User: How does an antibody hold a surface that mixes greasy patches with charged side chains, mostly on helices? The grease wants close-fitting nonpolar groups, while each charge wants a partner. The target is plasmid stabilization protein from an Acidobacteriota bacterium, and the binder is an antibody Fv. Residues are numbered sequentially along each chain, with H: for heavy and L: for light.
Target sequence: MTRIAVRFHPEAEAEYLEALRWYRERSPMTAVRFEAEFSRSVEKIQQAPERWPRYLGDSRRFLLHQFPFEIVYQSSASLVLVLAVAHGHRRPGYWRGRV
Starting binder, the first baseline: VH: QVQLQESGPGLVKPSETLSLTCTVSGGSGNFFLNHWGWIRQPPGKGLEWIGSIYSSGFTVYNPSLKSRVTISVDTSKNQFSLKMNSMTAADTAVYYCARLLLWHVSEDSGGVSITLDYWGQGTLVTVSS VL: QSALTQPPSVSGAPGQRVAISCTGSSANIGAGSDIHWYQQLPRTAPKLLIYGNNKRASGVPDRFSGSQSGTSASLVITGLQPEDEADYFCQSFDNSNIIIVFGTGTKVTVL

Backbone model:
């Protein structure tokens, strides 16, 4: 069983790294914890892309447990595309132009 | 499968700077998400962690080496590097690069566990005049 | 960096059971840190063997098992085979100081 490929929209990659920079400046260990939960979340999405709640358009979202972030993605038979790494206070659908 | 390969000089003069590069291949193409480490092993001796660099850019070093060590990453080349100043004969060792895999100790705790799930083959660095 | 303490060597005949201890302190193993184990065959890089105290990495035979209790962890090899002759290292992560700590290493000799 080959795992489905995961790719990030460049703006989603930037959002992830910006969140990490913000946490790192305040507490390096908090950034490490965010990295750990994020990686596990991507793995959960990769294992079962259709398991997580539908969201706007053809997207789905995965809510992080210990951090106020969500992973917005869309999937096909061969690819999971992460569209946003969104803080919970961002305007819903701000990422729709990335599709 | 992720593959790691160390490159750099095998011989360094005392007081000079060691510069090693680890080239990463075979991954999913998401190099920016990964975490990396350098480890060394003097001949016939144990493993010593040198330092780590996380996807955030955060670096942390072995306190005994911290004053002499810099680890950096070049995402565009899928590479990360080790720089160690003021080398002495005591620094002669096999140097390994490795990928760090981060885990939560439990779902609801803040505790993190780290494994080194992929290692390079290692490169011997000899410090000799 | 403080190391986790392991015996320098252990030995056994083929088919025997050997155990390797990994001793830390209340500040590391005793504080709930996971212990991982690596096998290093002669002239090769280390390879992950046991993770999360007791889970075998992919392809690792079930004669290898790990456990943790108090300030100590243990790797047990049952049914010792000639190919098990290697160096074995435990490893933990110190969440307070954000550092990786290796054990001192144990050479397993098959007689």
């Amino acid at each position: 069983m080959t795992r489905i490929a995961v790719r990030f929209h460049p703006e989603a990659e930037a959002e992830y790294l910006e969140a990490l920079r913000w946490y790192r400046e305040r507490s390096p260990m908090t950034a490490v914890r965010f990295e750990a939960e994020f990686s596990r979340s991507v793995e959960k999405i990769q294992q079962a892309p259709e398991r997580w709640p539908r969201y706007l358009g053809d997207s789905r979202r995965f809510l992080l447990h210990q951090f106020p972030f969500e992973i917005v993605y869309q999937s096909s038979a061969s690819l999971v595309l992460v569209l946003a790494v969104a803080h919970g206070h961002r305007r819903p659908g701000y990422w729709r132009g990335r599709v | 499968q992720v593959q790691l390969q160390e490159s750099g000089p095998g011989l360094v003069k005392p007081s000079e700077t060691l510069s090693l590069t680890c080239t990463v291949s075979g991954g999913s193409g998401n190099f920016f998400l990964n975490h990396w480490g350098w480890i060394r092993q003097p001949p016939g001796k144990g493993l010593e962690w040198i330092g780590s660099i996380y996807s955030s850019g955060f670096t942390v070093y072995n306190p005994s080496l911290k004053s002499r060590v810099t680890i950096s990453v070049d995402t565009s080349k899928n590479q990360f590097s080790l720089k160690m100043n003021s080398m002495t004969a005591a620094d002669t060792a096999v140097y390994y690069c490795a990928r760090l895999l981060l885990w939560h100790v439990s779902e609801d705790s803040g505790g993190v566990s780290i494994t080194l799930d992929y290692w390079g083959q290692g490169t011997l660095v000899t410090v000799s005049s | 960096q403080s190391a986790l303490t392991q015996p320098p060597s252990v030995s056994g005949a083929p088919g025997q059971r050997v155990a390797i201890s990994c001793t830390g302190s209340s500040a590391n193993i005793g504080a709930g840190s996971d212990i991982h184990w690596y096998q290093q065959l002669p002239r090769t890089a280390p390879k992950l063997l046991i993770y999360g105290n007791n889970k075998r990495a992919s392809g690792v035979p079930d004669r290898f098992s790990g456990s943790q209790s108090g300030t100590s962890a243990s790797l047990v090899i049952t049914g010792l085979q000639p190919e098990d002759e290697a160096d074995y290292f435990c490893q933990s992560f110190d969440n307070s100081n954000i550092i990786i700590v290796f054990g001192t290493g144990t050479k397993v000799t098959v007689l």

Expert: Every structure and outcome here is a computational prediction; no binding has been measured. In the starting model, CDR-H1 covers target Phe8, Glu13 and Tyr16, CDR-H2 runs along target Leu20, Arg24 and Glu35, and CDR-H3 reaches from target Met29 and Val32 to Lys44. The light chain adds contacts at target Pro28 and Met29.

User: His104 is in CDR-H3. Is the H:H104P variant a poorer binder of the target than the baseline?

Expert: No, it is predicted to be a better binder, so H:H104P joins the baseline. His104 packs against target Ala36 and Glu37 and hydrogen-bonds to the backbone of Glu37. Pro104 gives up that bond and packs on target Ala36 and Arg40, while H:Trp103 gains contact with target Glu43. Perhaps the nonpolar ring suits Ala36 well enough to repay the lost bond.

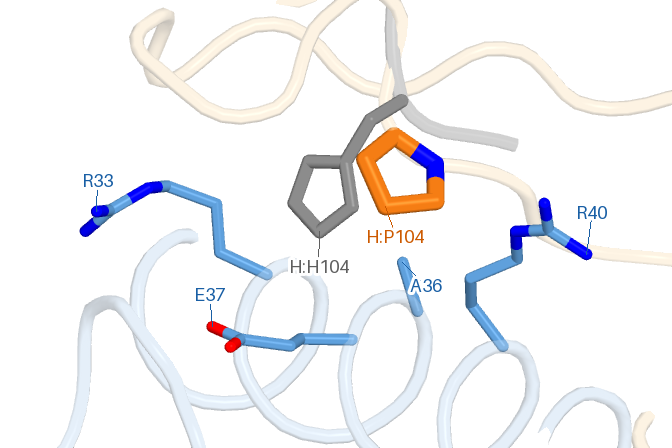
H:H104P with the old side chain in gray, the new one in orange, and target Arg33, Ala36, Glu37 and Arg40 in blue. Only one of the repeated predictions is pictured each time, with dashes for its possible hydrogen bonds; the text goes by what most predictions agree on, which may be fewer bonds.

User: Also in CDR-H3, Val112 touches target Met29, Val32, Arg33 and Ala36. Kindly let me know what you would expect H:V112E to do to the strength of binding, if anything.

Expert: Probably weaken it, by a large margin in the prediction; the baseline keeps Val112. The model no longer places Glu112 reliably against the target. A likely reason is that a charged side chain is poorly suited to the nonpolar surface of Met29, Val32 and Ala36.

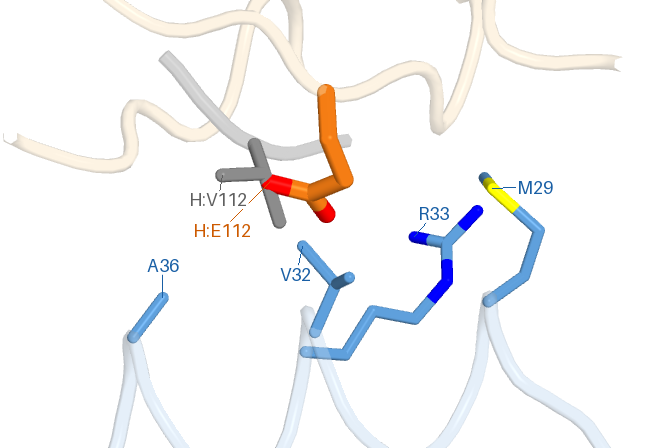
H:V112E beside target Met29, Val32, Arg33 and Ala36.

User: Give me a call on H:L33N in CDR-H1: keep, cut, or indifferent?

Expert: Indifferent; predicted binding is about flat, and the baseline retains Leu33. Leu33 packs on target Phe8, Tyr16 and Phe38, whereas Asn33 only grazes Ser39. The neighboring H:Phe31 moves onto target Phe8, Glu13 and Tyr16, which may offset the loss, even though H:Asn30 and H:Ser55 each lose a hydrogen bond.

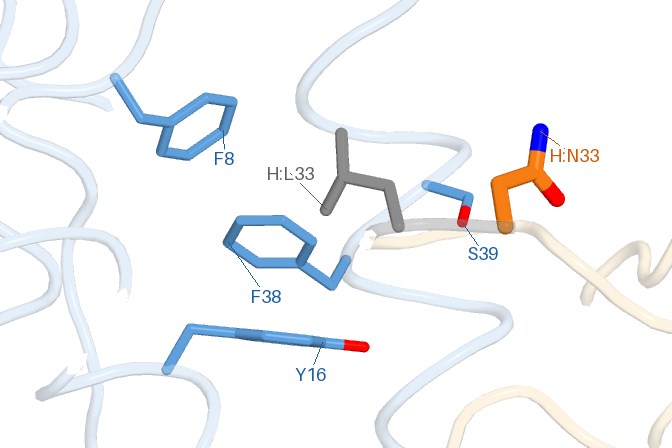
H:L33N beside target Phe8, Tyr16, Phe38 and Ser39.

User: Now four mutations together: H:F58T in CDR-H2, with H:D108S, H:G110T and H:V112A in CDR-H3. Does this variant improve binding to the target?

Expert: No, it is predicted to make binding much worse, and none of the four is carried forward. Thr58 gains a hydrogen bond to target Arg24 but loses Phe58's packing on Pro28. Ala112 only skims Met29, Val32 and Arg33, and residue 110 loses its backbone hydrogen bond to Arg33. Smaller side chains probably leave the greasy surface underfilled, but the set can't show which mutation costs most.

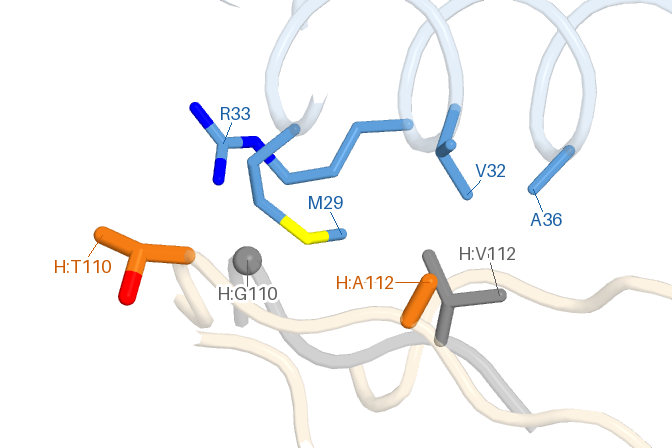
H:V112A and H:G110T beside target Met29, Val32, Arg33 and Ala36.

User: Evaluate how the pair H:G29D, in CDR-H1, and H:G110K, in CDR-H3, affects this binder compared with the baseline.

Expert: It probably outperforms the baseline, and both mutations are carried forward. Asp29, like Gly29, has no steady target contact. Lys110 replaces a backbone hydrogen bond to target Arg33 with side-chain packing on that residue, and H:Pro104 now also packs on Glu37. Two positive charges side by side are not an obvious gain, so the contacts don't really explain the result, and the pair leaves the credit undivided.

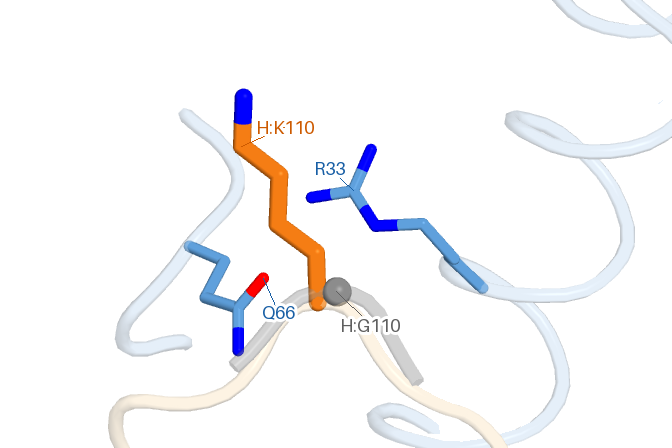
H:G110K beside target Arg33 and Gln66.

User: Glu107 of CDR-H3 forms a salt bridge with target Lys44. Answer with up, down, or flat: how does the H:E107T variant affect binding?

Expert: Down, and steeply, in the prediction; Glu107 stays in the baseline. Thr107 has no steady target contact, so both the salt bridge and residue 107's backbone hydrogen bond to target Gln66 disappear. H:Pro104 also loses its packing on Ala36 and Glu37. Threonine carries no charge to pair with Lys44, which probably accounts for part of the drop.

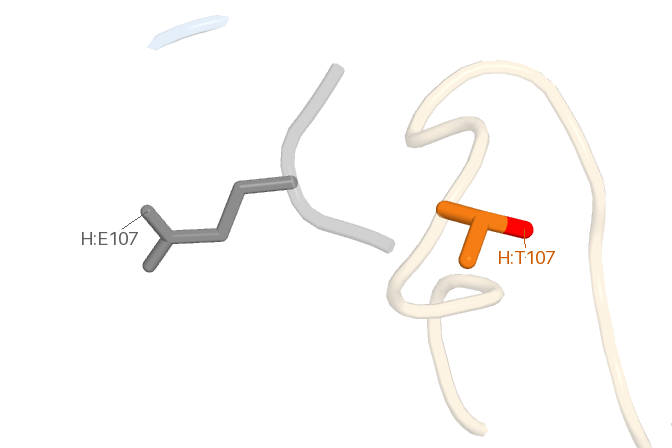
H:E107T, with the old binder laid onto the new pose and no target residue close enough to be drawn.

User: Gly57, in CDR-H2, only grazes target Arg24. Is the H:G57E variant a poorer binder of the target than the baseline?

Expert: No, it is predicted to be an equivalent binder; Gly57 stays for now. Glu57 forms a salt bridge with target Arg21, and H:His35 gains a hydrogen bond to Glu35. Against that, H:Ser55 loses its hydrogen bond to Tyr16 and its backbone bond to Glu35, while H:Tyr54 leaves Val32 for Leu20 and Glu35. The new charge pair may simply be paid for by these nearby losses.

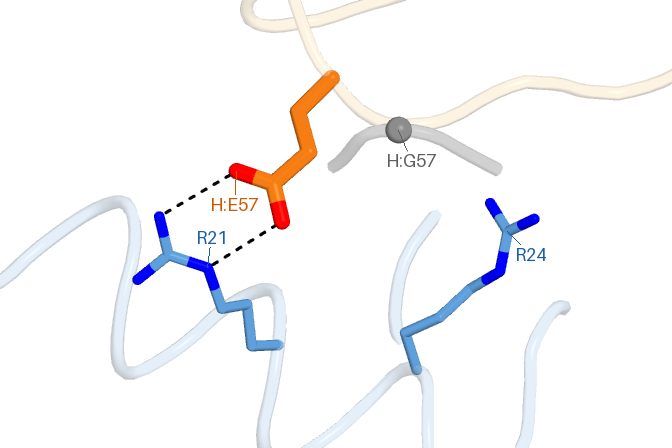
H:G57E beside target Arg21 and Arg24.

User: Kindly let me know what you would expect four joint mutations to do to the strength of binding: H:S56N in CDR-H2, H:D108P and H:S109V in CDR-H3, and L:N95P in CDR-L3.

Expert: Probably weaken it greatly; the baseline is unchanged. In the baseline, Ser56 packs on target Leu20 and makes backbone hydrogen bonds to Arg24 and Glu35. Asp108 hydrogen-bonds to His65, the backbone of Ser109 bonds to Gln66, and L:Asn95 packs on Met29. The model cannot settle any of the replacements against the target. Proline and valine side chains can't replace Asp108's polar contact, but the blame can't be divided among the four.

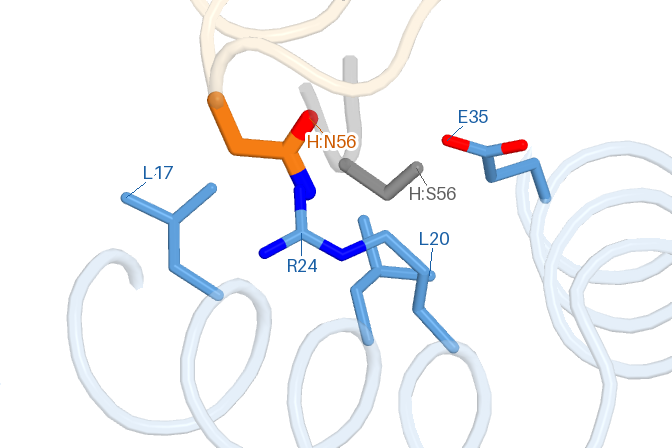
H:S56N laid onto the earlier design's pose, with target Leu17, Leu20, Arg24 and Glu35.

User: Phe32 in CDR-H1 packs on target Phe8, Glu13, Tyr16 and Leu17. Give me a call on H:F32L: keep, cut, or indifferent?

Expert: Cut; predicted binding worsens greatly, so Phe32 remains. Leu32 barely meets Glu13 and Leu17, and the whole binder shifts. H:Asn30 loses Phe8, H:Leu33 loses Phe38 and H:Tyr54 loses Val32. Leucine is greasy too, so the likely shortfall is the broad aromatic ring that lies against Phe8 and Tyr16.

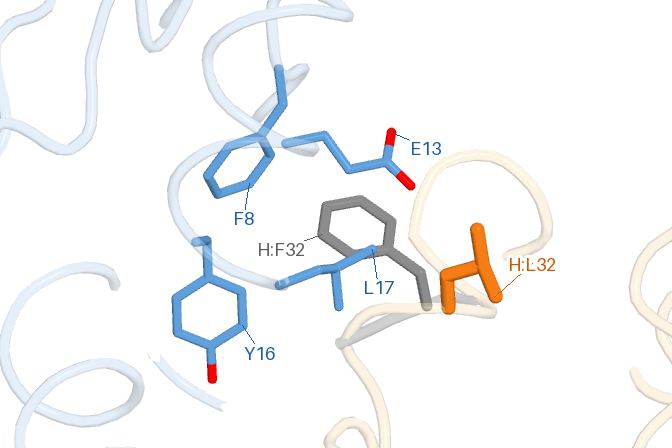
H:F32L beside target Phe8, Glu13, Tyr16 and Leu17.

User: Does combining H:N30D and H:F32V in CDR-H1 with H:L101Y and H:L102K in CDR-H3 improve binding to the target?

Expert: No, it is predicted to make binding far worse, and all four are left out. The baseline has Asn30 hydrogen-bonded to the backbone of target Val6, Phe32 on its greasy patch, Leu101 grazing Ser39 and Leu102 packed on Ala36. None of the new side chains has a dependable placement. Losing the aromatic ring at 32 probably hurts, in line with H:F32L, but the other three shares are unknown.

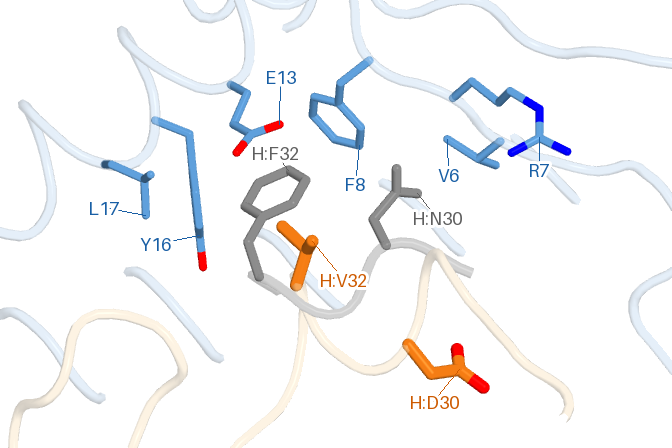
H:F32V and H:N30D laid onto the earlier design's pose, with target Val6, Arg7, Phe8, Glu13, Tyr16 and Leu17.

User: Back to Leu33, this time with another greasy residue. Evaluate how H:L33I affects this binder compared with the baseline.

Expert: It probably matches the baseline, which keeps Leu33. Ile33 still packs on target Tyr16 but loses Phe8 and Phe38. With H:L33N also flat, position 33 seems tolerant, perhaps because its neighbors supply much of the nonpolar contact here.

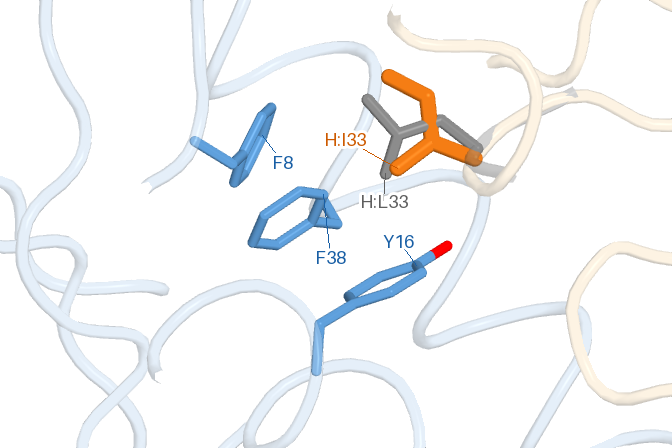
H:L33I beside target Phe8, Tyr16 and Phe38.

User: Answer with up, down, or flat: how does the variant pairing H:N30Y in CDR-H1 with H:S55G in CDR-H2 affect binding?

Expert: Down, according to the prediction, and neither mutation is kept. Tyr30 packs on target Arg7 and Phe8 and hydrogen-bonds to the backbone of Phe8, in place of Asn30's bond to the backbone of Val6. Gly55 loses Ser55's hydrogen bonds to Tyr16 and Glu35. Glycine has no side chain to replace them, a plausible part of the cost, though the pair doesn't separate the two effects.

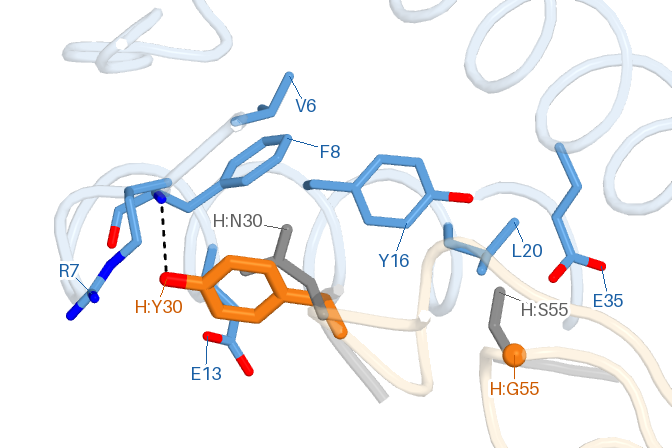
H:N30Y and H:S55G beside target Val6, Arg7, Phe8, Glu13, Tyr16, Leu20 and Glu35.

User: Next, H:S55V, H:G57E and H:F58L in CDR-H2, together with H:W103Y in CDR-H3. Is this variant a poorer binder of the target than the baseline?

Expert: No, it is predicted to be a better binder, and all four mutations enter the baseline. Val55 trades Ser55's side-chain hydrogen bonds for packing on target Leu20 and Glu35, keeping its backbone bond to Glu35. Leu58 still packs on Arg24 and Pro28, Glu57 only grazes Arg24, and Tyr103 touches Ala36 and Arg40 more lightly than Trp103 did. H:His35 and H:Ser56 gain hydrogen bonds to Glu35, and H:Glu107 gains one to His65. Val55's nonpolar fit to Leu20 may help; H:G57E alone was flat, but the others are untested singly.

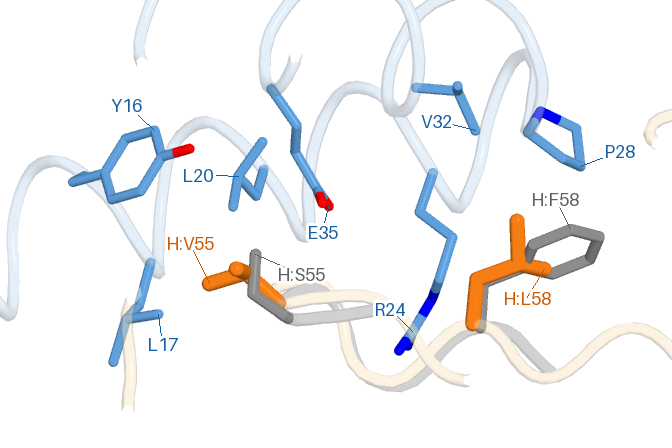
H:S55V and H:F58L beside target Tyr16, Leu17, Leu20, Arg24, Pro28, Val32 and Glu35.

User: Leu102 in CDR-H3 sits on target Ala36. Kindly let me know what you would expect H:L102H to do to the strength of binding, if anything.

Expert: Probably weaken it; Leu102 stays. His102 packs on both Glu35 and Ala36, yet H:His35 loses its hydrogen bond to Glu35, H:Val55 loses its packing there, and H:Glu107 loses its bond to His65. A more polar ring near Glu35 may disturb the contacts already made there.

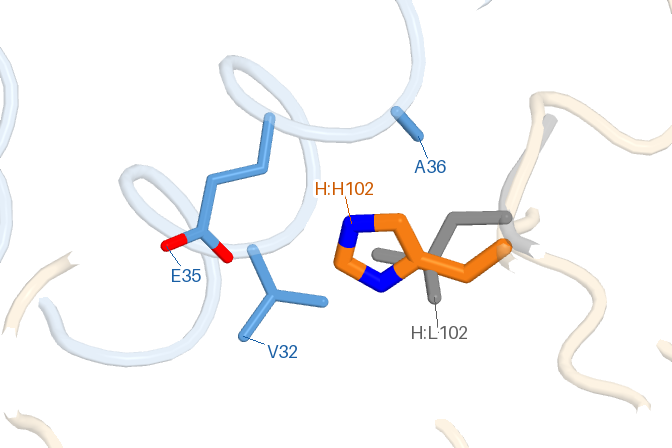
H:L102H beside target Val32, Glu35 and Ala36.

User: Give me a call on H:Y103W in CDR-H3 with L:F93W in CDR-L3: keep, cut, or indifferent?

Expert: Cut; binding is predicted to worsen, so Tyr103 and L:Phe93 remain. Trp103 packs on target Arg40 and L:Trp93 still packs on Met29, so the direct contacts look sound. The losses lie elsewhere: H:His35 and H:Val55 let go of Glu35, and H:Tyr54 leaves Val32. Extra bulk may unsettle the fit, but the pair doesn't say at which position.

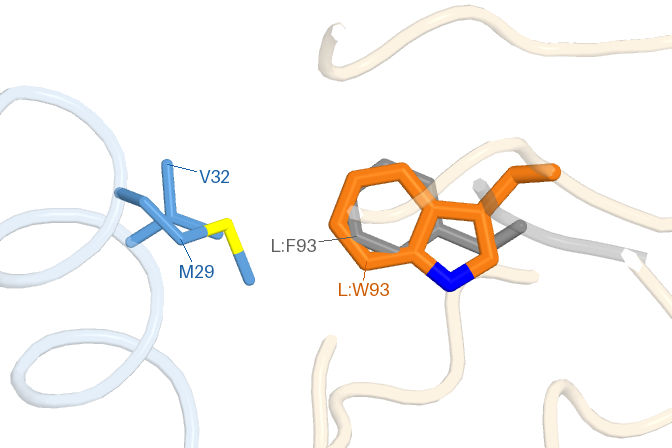
L:F93W beside target Met29 and Val32.

User: Does joining H:N30I in CDR-H1 to H:L58I in CDR-H2 improve binding to the target?

Expert: No, it is predicted to make binding worse, and the baseline stands. Ile30 packs on target Val6 and Phe8 but cannot make Asn30's side-chain hydrogen bond to the Val6 backbone, a likely part of the cost. Ile58 keeps Arg24 and Pro28, and H:Glu57 gains a salt bridge with Arg24. Still, H:His35 and H:Val55 lose their Glu35 contacts and H:Tyr54 loses Val32. The two mutations' shares remain unresolved.

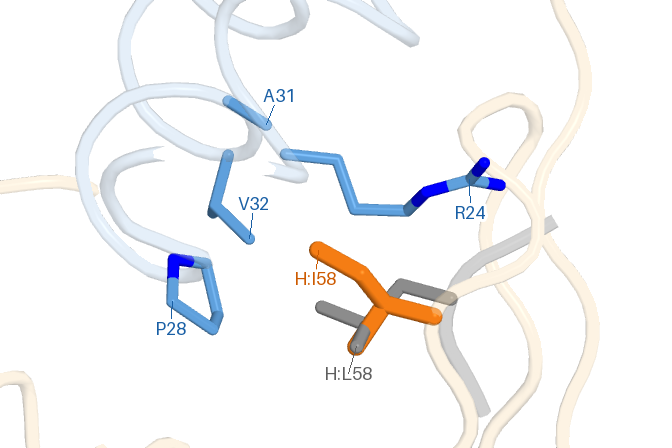
H:L58I beside target Arg24, Pro28, Ala31 and Val32.

User: Which design is best overall, and what does this target want from a binder?

Expert: The best is the baseline that has carried H:H104P, H:G29D, H:G110K, H:S55V, H:G57E, H:F58L and H:W103Y since the four-mutation variant. It is predicted to be far better than the start.
Final binder: VH: QVQLQESGPGLVKPSETLSLTCTVSGGSDNFFLNHWGWIRQPPGKGLEWIGSIYVSELTVYNPSLKSRVTISVDTSKNQFSLKMNSMTAADTAVYYCARLLLYPVSEDSKGVSITLDYWGQGTLVTVSS VL: QSALTQPPSVSGAPGQRVAISCTGSSANIGAGSDIHWYQQLPRTAPKLLIYGNNKRASGVPDRFSGSQSGTSASLVITGLQPEDEADYFCQSFDNSNIIIVFGTGTKVTVL

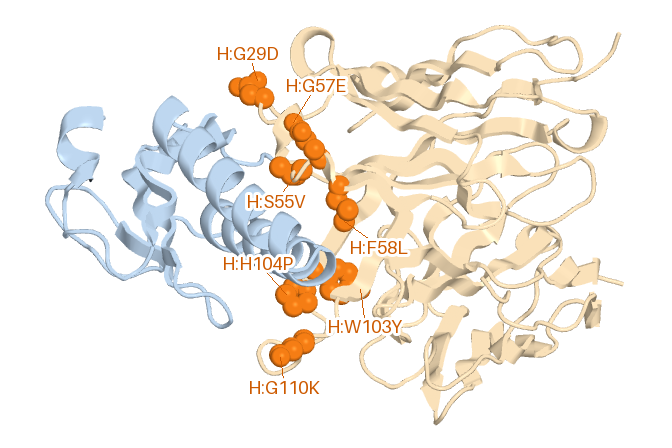
The whole final complex, with the target in pale blue, the binder in pale orange, and the side chains that differ from the start as orange spheres.

The predictions favor an aromatic Phe at H:32 against target Phe8 and Glu13, and a compact nonpolar Val at H:112 against Met29, Val32 and Ala36. Avoid a charge at 112; shrinking it to Ala also looks risky, though that was tested only in company. Keep the acid at H:107 to pair with Lys44.

Leu at H:102 suits Ala36 better than His does, and Pro at H:104 is favored over His. In CDR-H2, a nonpolar Val55 and Leu58 fit the best design, but their separate benefits are unproven. Asn30, with its bond to the Val6 backbone, is the safest choice so far, as every replacement came with a partner mutation. The same caution covers Ser56, Lys110 and the light-chain contacts at Met29.

Position 33 is forgiving, and a lone Glu57 is neutral. Above all, the predictions favor protecting the cluster around target Glu35, where His35, Val55 and Ser56 meet: several weaker variants made sound new contacts of their own while losing some there.